Designing a minibinder for an XRE family transcriptional regulator

The target was an XRE family transcriptional regulator from Kurthia.

Target sequence: MNREEIIQIVSEKIKLIRTENSYTQDQMADIVGISKKTLVQIEKQRIACGWNVAVTICALFRDSTILQNVMGGDPLEVIELTAHDCITRPMKTTPNTNVWWKTLEETTAYRLQQNLLSHHYRIVDTEGFRIFTSFDEPLTRDHYAKIQ

Starting binder sequence: QEEKIEELIEKIVEILKIMNKDKDDNANIANQFAEYLLKLVKILISQDHLQEAKTFLLQVEMYIEISDKITPKIIEKYKEVKKQYEQKVKESQ

In silico complex, binder last:
């Protein structure tokens, strides 16, 4: 999943994200930091949102079920991986998002998984921490082999 | 039953991929999405996976509230499944 795909997704879903939160167009425009006129044009699909708006939406509406359904759980993880080859900082996974992850391989210590919607990879430990994630499969599999 | 959950998730992901790529909201696809979500919720309730069940039940509720394309048949099914969820939550307290 790349920046252009994320922009398209957010542009098409911004109205649903707003109504999911019961915000008016005035409220949403203020929250996102754009004019009401610009928001209305995005919602009518007359223009696409900018990358900065897409990132702002993913950050401020991280818990939106609409965004989780398009990005496979954590929209900020997907955003970060458009800029970085991998993320190595440990983070506790959220149990209600685990349905979006297919286990490819498992050892006694770790699971190698792929996201069903974004297609990026992760390594999780037995305590439910994501310890590595990347869009790069060879990079992830090399790390998976090294940490055994 | 875990195999049934995996099969339902795969179908839901396929539908989501279609919905995410299609600019025109298709009533048949939206109702299929809601139907598969409700099937998944029923299984999750039966397995006492109430947090996951709640997540998907709220998703159906949101689509019913904001979409004019969900049929009365799916709305009635949603109400039935919501009752099952609420009863299971009450039993677990």
């Amino acid at each position: 999943m790349n920046r252009e795909e994320i922009i398209q997704i957010v542009s098409e879903k911004i109205k649903l994200i707003r109504t999911e939160n019961s915000y008016t167009q005035d409220q949403m425009a203020d929250i996102v930091g754009i004019s009401k006129k610009t928001l209305v044009q995005i919602e009518k699909q007359r223009i696409a949102c900018g990358w900065n708006v897409a990132v702002t939406i993913c950050a401020l509406f991280r818990d939106s079920t609409i965004l989780q359904n398009v990005m496979g759980g954590d929209p900020l993880e997907v955003i970060e991986l458009t800029a970085h080859d991998c993320i190595t900082r440990p983070m506790k996974t959220t149990p209600n998002t685990n349905v979006w992850w297919k286990t490819l391989e498992e050892t006694t210590a770790y699971r190698l998984q792929q996201n069903l919607l974004s297609h990026h990879y992760r390594i999780v430990d037995t305590e439910g921490f994501r310890i590595f994630t990347s869009f790069d499969e060879p990079l992830t599999r090399d790390h998976y082999a090294k940490i055994q | 039953q875990e195999e049934k959950i995996e099969e339902l998730i795969e179908k839901i992901v396929e539908i989501l991929k279609i919905m995410n790529k299609d600019k025109d909201d298709n009533a048949n696809i939206a109702n299929q999405f809601a139907e598969y979500l409700l099937k998944l919720v029923k299984i999750l309730i039966s397995q006492d996976h109430l947090q996951e069940a709640k997540t998907f039940l709220l998703q159906v509720e949101m689509y019913i509230e904001i979409s004019d394309k969900i049929t009365p048949k799916i709305i009635e099914k949603y109400k039935e499944v919501k009752k099952q969820y609420e009863q299971k939550v009450k039993e677990s307290q």

Every structure and binding effect described here was predicted by computation, and none was measured.

1. Mutating valine 13 to alanine, in the binder's first helix, made the variant far inferior to the starting design by the score. Val13 had rested against Trp100, Leu116 and Leu117 of the target, and without it no reliable binding arrangement emerged. A lone methyl group was probably too small to fill this hydrophobic patch. The starting sequence remained the working design.

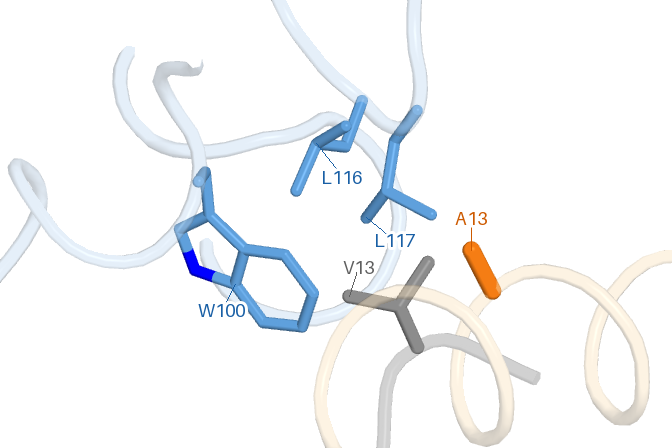
Valine 13 to alanine beside target Trp100, Leu116 and Leu117, with the old side chain gray, the new one orange and target residues blue. These views use one predicted model apiece and draw its polar contacts as dashes; a bond that most other predictions lack is treated as absent in the text.

2. With methionine 62 changed to threonine in the third helix, predicted affinity rose. Met62 had touched the target's Glu20 and Ile66. Thr62 kept Glu20 and reached target Thr65, while the binder's own Ile66 gained contact with target Ile66. The shorter, branched side chain may have let the helix settle more snugly. This variant became the working design.

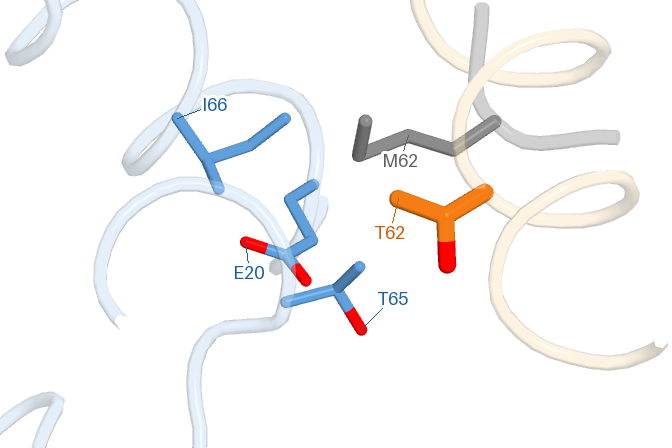
Methionine 62 to threonine, with target Glu20, Thr65 and Ile66.

3. Asparagine 20 to proline, lysine 23 to tyrosine and threonine 62 to serine were together expected to hurt binding severely. The original residues had met target Val70, Glu12, and Glu20 with Thr65, respectively, but the variant could not be placed with confidence and was dropped. Proline may have disrupted the first helix, although neither the loop mutation at 23 nor the lost methyl group at 62 could be excluded.

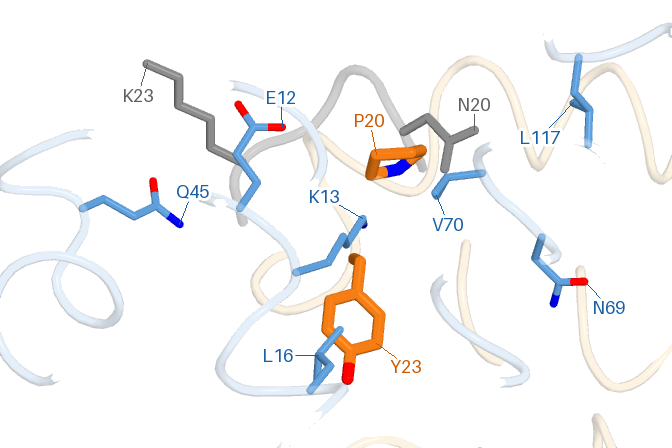
Lysine 23 to tyrosine and asparagine 20 to proline, laid onto the earlier design's pose near target Glu12, Gln45 and Val70.

4. Changing alanine 30 to tryptophan, in the second helix, left predicted affinity about level. Ala30 had made no lasting contact with the target, whereas the indole ring reached target Leu16. The added hydrophobic contact apparently brought no net benefit, and alanine was kept.

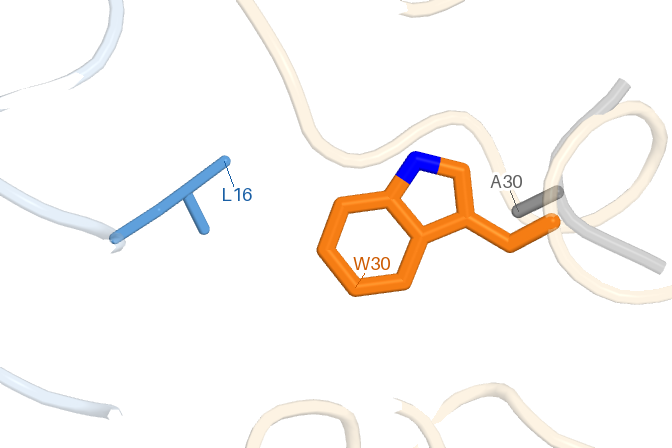
Alanine 30 to tryptophan, with target Leu16.

5. Isoleucine 66 to tyrosine, in the third helix, caused a steep fall in predicted affinity. The isoleucine had fitted against Leu16, Glu20 and Ile66 of the target, but tyrosine yielded no dependable model of the complex. A large, flat ring with a polar tip was presumably a poor substitute for a compact aliphatic group, and the mutation was discarded.

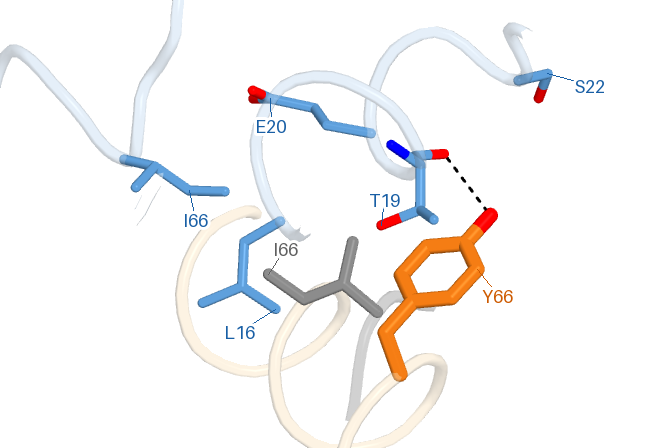
Isoleucine 66 to tyrosine, with target Leu16, Thr19, Glu20 and Ile66.

6. The variant carrying threonine 55 to leucine, also in the third helix, was far inferior by the score. Thr55 had lain against target Asn96, and with leucine the binder's placement became uncertain. Leucine has no hydrogen-bonding group in its side chain, which may have mattered beside the target's amide. The working design stood.

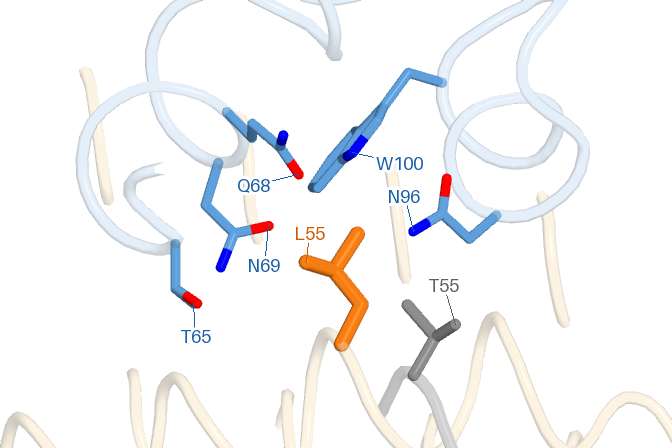
Threonine 55 to leucine, with target Gln68, Asn69, Asn96 and Trp100.

7. Threonine 55 to tyrosine was expected to help binding. Where threonine had reached only Asn96, tyrosine lay against the target's Asn96, Thr97 and Trp100 and formed hydrogen bonds with its Gln68 and Trp100. A ring tipped with a hydroxyl seemed well matched to this partly aromatic, partly polar site, supplying the polar group that leucine had lacked. Tyr55 entered the working design.

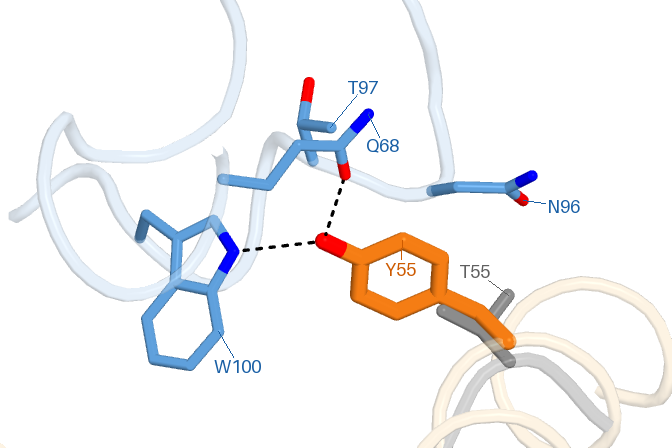
Threonine 55 to tyrosine, with target Gln68, Asn96, Thr97 and Trp100.

8. When isoleucine 9 to methionine, glutamate 52 to arginine and tyrosine 63 to isoleucine were combined, predicted affinity fell. Met9 engaged target Val99 and Trp100, and Arg52 engaged Asn96, where their predecessors had only grazed the target. However, position 63 lost its hold on target Ile66, binder Phe56 left Trp100, and binder Ile66 left Glu20. These losses may have outweighed the gains, though no single mutation could be blamed. None was retained.

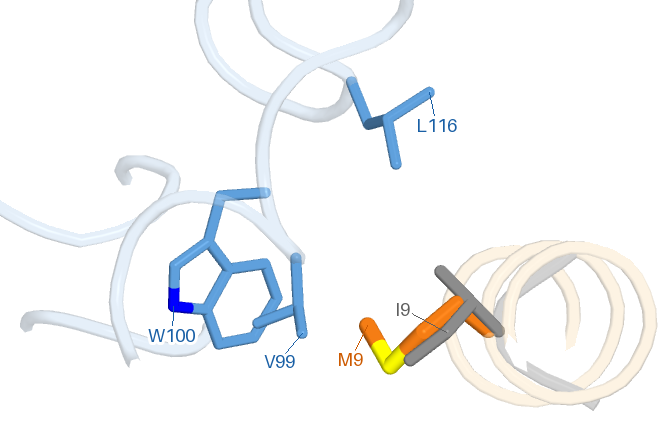
Isoleucine 9 to methionine, with target Val99, Trp100 and Leu116.

9. Asparagine 20 to phenylalanine, glutamate 52 to valine and glutamate 65 to arginine produced a variant superior by the score. Position 20 traded a hydrogen bond to the backbone of target Asn69 for nonpolar contact with Val70. Val52 sat against target Pro95, which glutamate had only brushed, and Arg65 hydrogen-bonded to the backbone of target Glu20, where glutamate had made no stable contact. Binder Val13 gained contact with Leu117, while Tyr55 lost Thr97. Better hydrophobic matching and a positive charge near an acidic residue were plausible but inseparable contributions. All three mutations joined the working design.

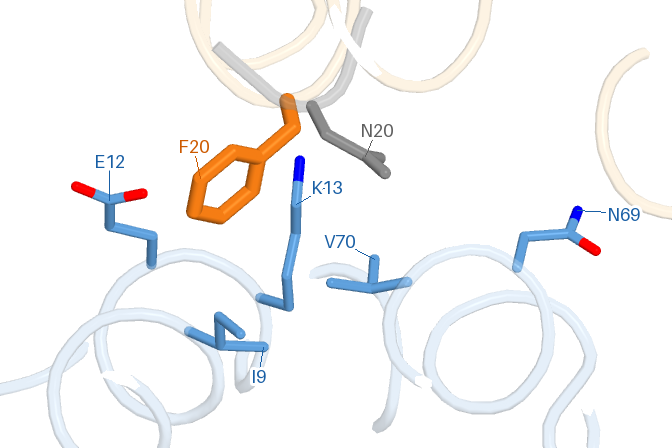
Asparagine 20 to phenylalanine, with target Lys13, Asn69 and Val70.

10. Shortening isoleucine 9 to alanine, in the first helix, lowered predicted affinity. Ile9 had only skimmed target Val99 and Leu116, and alanine actually met Val99, while binder Val52 gained Asn96. Yet binder Leu16 and Tyr55 both lost contact with target Trp100, including the tyrosine's hydrogen bond. Ile9 may therefore have helped indirectly to position the binder around that tryptophan, and it was kept.

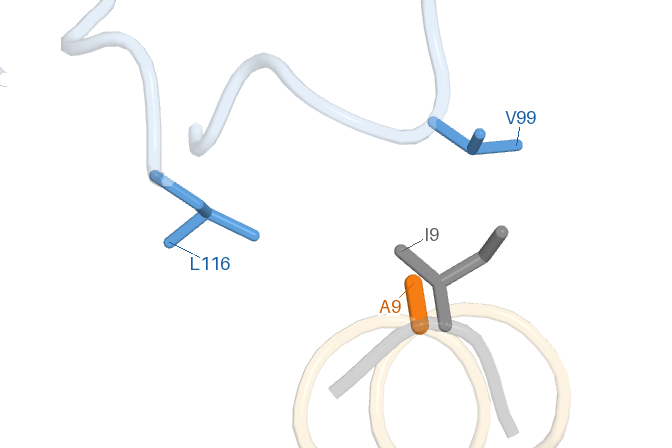
Isoleucine 9 to alanine, with target Val99 and Leu116.

11. Threonine 62 to glutamine was expected to hurt binding. Threonine's contact with target Glu20 gave way to glancing contacts with Glu20 and Thr65. Although binder Ile9 gained Val99, Tyr55 lost its packing and hydrogen bond with target Trp100, and Tyr63 parted from target Ile66. Like methionine, the long, flexible glutamine appeared to seat the third helix less well than threonine, which stayed.

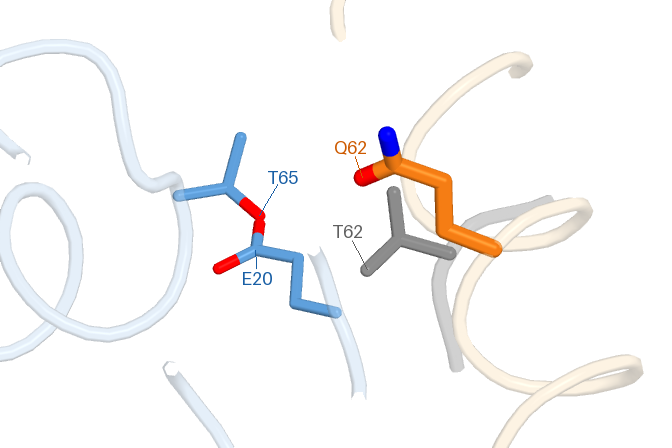
Threonine 62 to glutamine, with target Glu20 and Thr65.

12. Glutamate 6 to leucine, lysine 21 to arginine and aspartate 25 to glutamate made little difference to the score. These positions, in the first helix and the following loop, had no persistent contact with the target before or after, which probably explained their tolerance. Binder Phe20 picked up contact with target Lys13 without evident benefit, and the working design was unchanged.

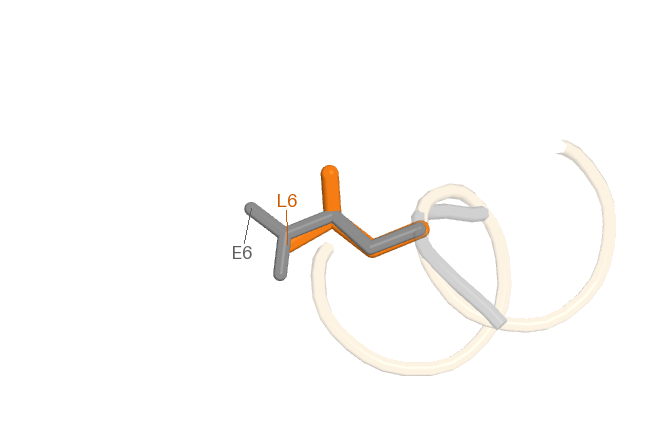
Glutamate 6 to leucine, with no target residue near enough to be drawn.

13. Predicted affinity fell sharply with leucine 16 to isoleucine, lysine 23 to tryptophan and tyrosine 55 to arginine. Leu16 had nestled against target Asn69, Trp100 and Leu117, Lys23 had hydrogen-bonded to Gln45, and Tyr55 had linked Gln68 and Trp100. No trustworthy bound structure was obtained. Altered branching, the lost amine or the lost phenol could each have been responsible, and all three mutations were set aside.

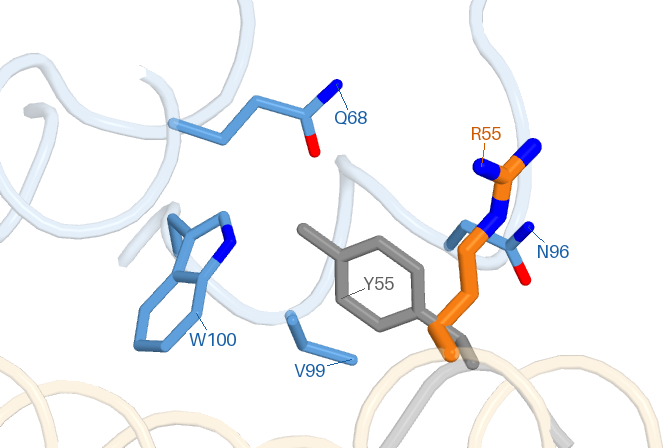
Tyrosine 55 to arginine, laid onto the earlier design's pose near target Gln68, Asn96 and Trp100.

14. Isoleucine 9 to alanine, phenylalanine 20 to arginine and glutamine 59 to arginine gave a variant far inferior by the score. Ala9 again met target Val99. Arg20 kept Val70, reached the target's Ile9 and hydrogen-bonded to the backbone of Val70 and Leu117. Arg59 stayed against target Thr65 but switched its hydrogen bond from Asn69 to Gln68, and binder Tyr55 no longer packed against Trp100. Since Ala9 alone had cost less, one or both arginines probably added to the damage, perhaps by partly burying a charge. The variant was not adopted.

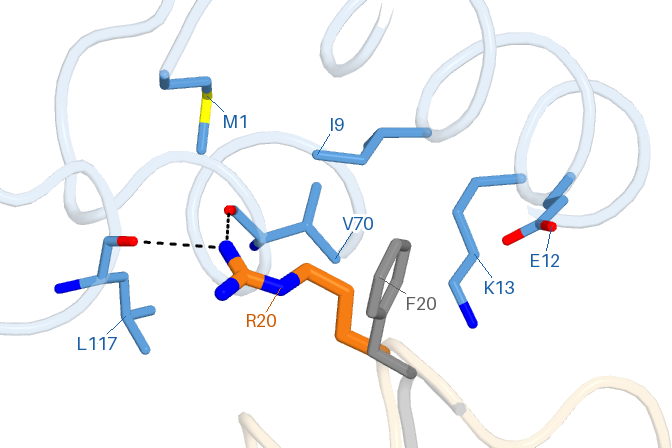
Phenylalanine 20 to arginine, with target Ile9, Lys13, Val70 and Leu117.

15. After isoleucine 5 was changed to valine, predicted affinity was essentially unchanged. Neither side chain, early in the first helix, engaged the target consistently, so trimming one carbon seemed to matter little. Isoleucine remained.

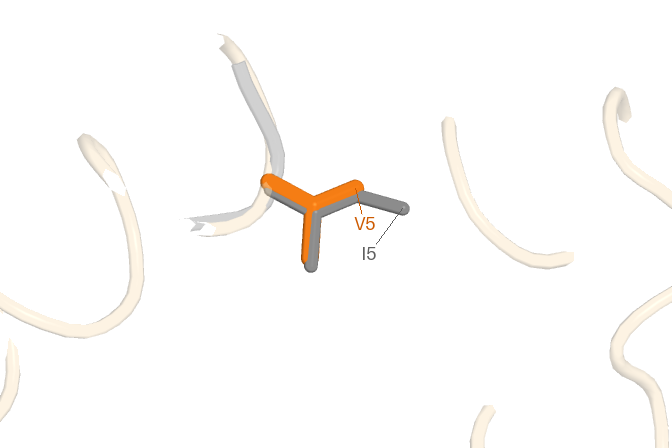
Isoleucine 5 to valine, with no target residue near enough to be drawn.

16. Tyrosine 55 to tryptophan was expected to hurt binding greatly. The indole lay against target Asn96, Thr97 and Trp100, but the hydrogen bonds to Gln68 and Trp100 disappeared. Binder Val52 also left Pro95, while Ile9 gained Val99. Aromatic bulk alone was apparently insufficient, and the site seemed to favor tyrosine's shape and well-placed hydroxyl. Tyr55 was retained.

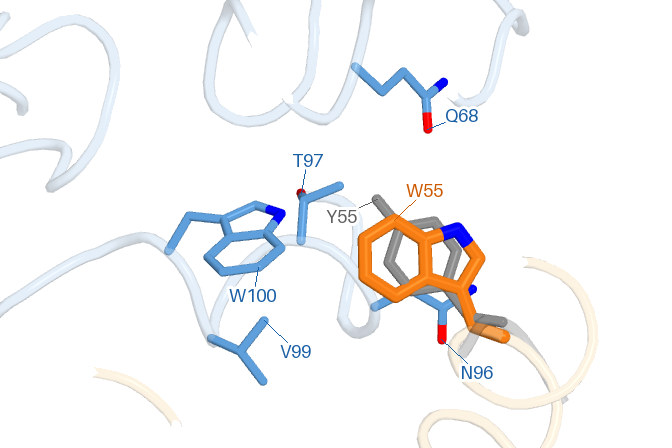
Tyrosine 55 to tryptophan, with target Gln68, Asn96, Thr97 and Trp100.

17. Replacing phenylalanine 56 with leucine, in the third helix, brought a large drop in predicted affinity. Phe56 had covered target Val99 and Trp100, and the leucine variant found no convincing orientation on the target. The smaller side chain probably could not reproduce the ring's broad contact with the tryptophan, so phenylalanine stayed.

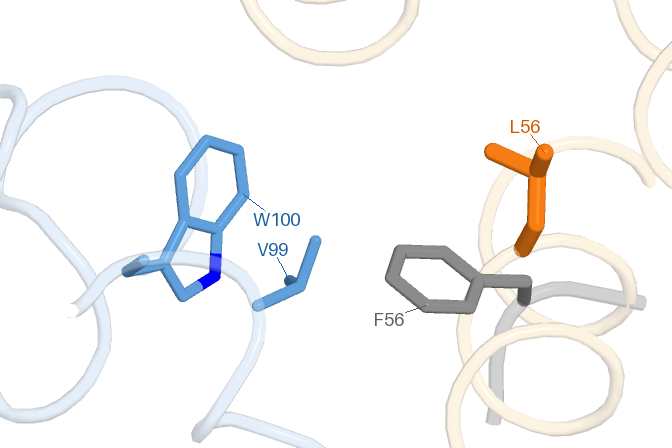
Phenylalanine 56 to leucine, with target Val99 and Trp100.

The best design was variant 9, which carried Phe20, Val52, Tyr55, Thr62 and Arg65. It was far superior to the starting design by the score, and its interface was predicted with confidence.

Final binder sequence: QEEKIEELIEKIVEILKIMFKDKDDNANIANQFAEYLLKLVKILISQDHLQVAKYFLLQVETYIRISDKITPKIIEKYKEVKKQYEQKVKESQ

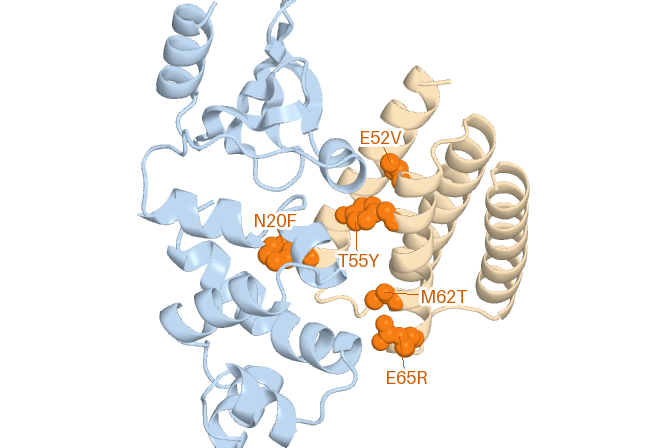
The whole final complex, with the target pale blue, the binder pale orange and side chains that differ from the start as orange spheres.

The predictions favored a binder whose first and third helices closed around target Trp100 and neighboring Val99, Leu116 and Leu117. Binder Ile12, Val13 and Leu16 supplied aliphatic surface there, Phe56 supplied a ring, and Ile9 seemed to lend indirect support. Position 55 did best as tyrosine, combining packing with hydrogen bonds to target Gln68 and Trp100. Near target Glu20 and Ile66, compact side chains were preferred, with threonine at binder position 62 and isoleucine at 66.

Other contacts were never tested singly: binder Phe20 against target Val70, Val52 against Pro95 and Tyr63 against Ile66, and hydrogen bonds from Lys23 to Gln45, Gln59 to Asn69 and Arg65 to the backbone of Glu20. The predictions argued against shrinking binder positions 9, 13 or 56, placing long side chains at 62 or tyrosine at 66, and using leucine or tryptophan at 55. Added contacts did not reliably help, particularly when those around Trp100 were lost.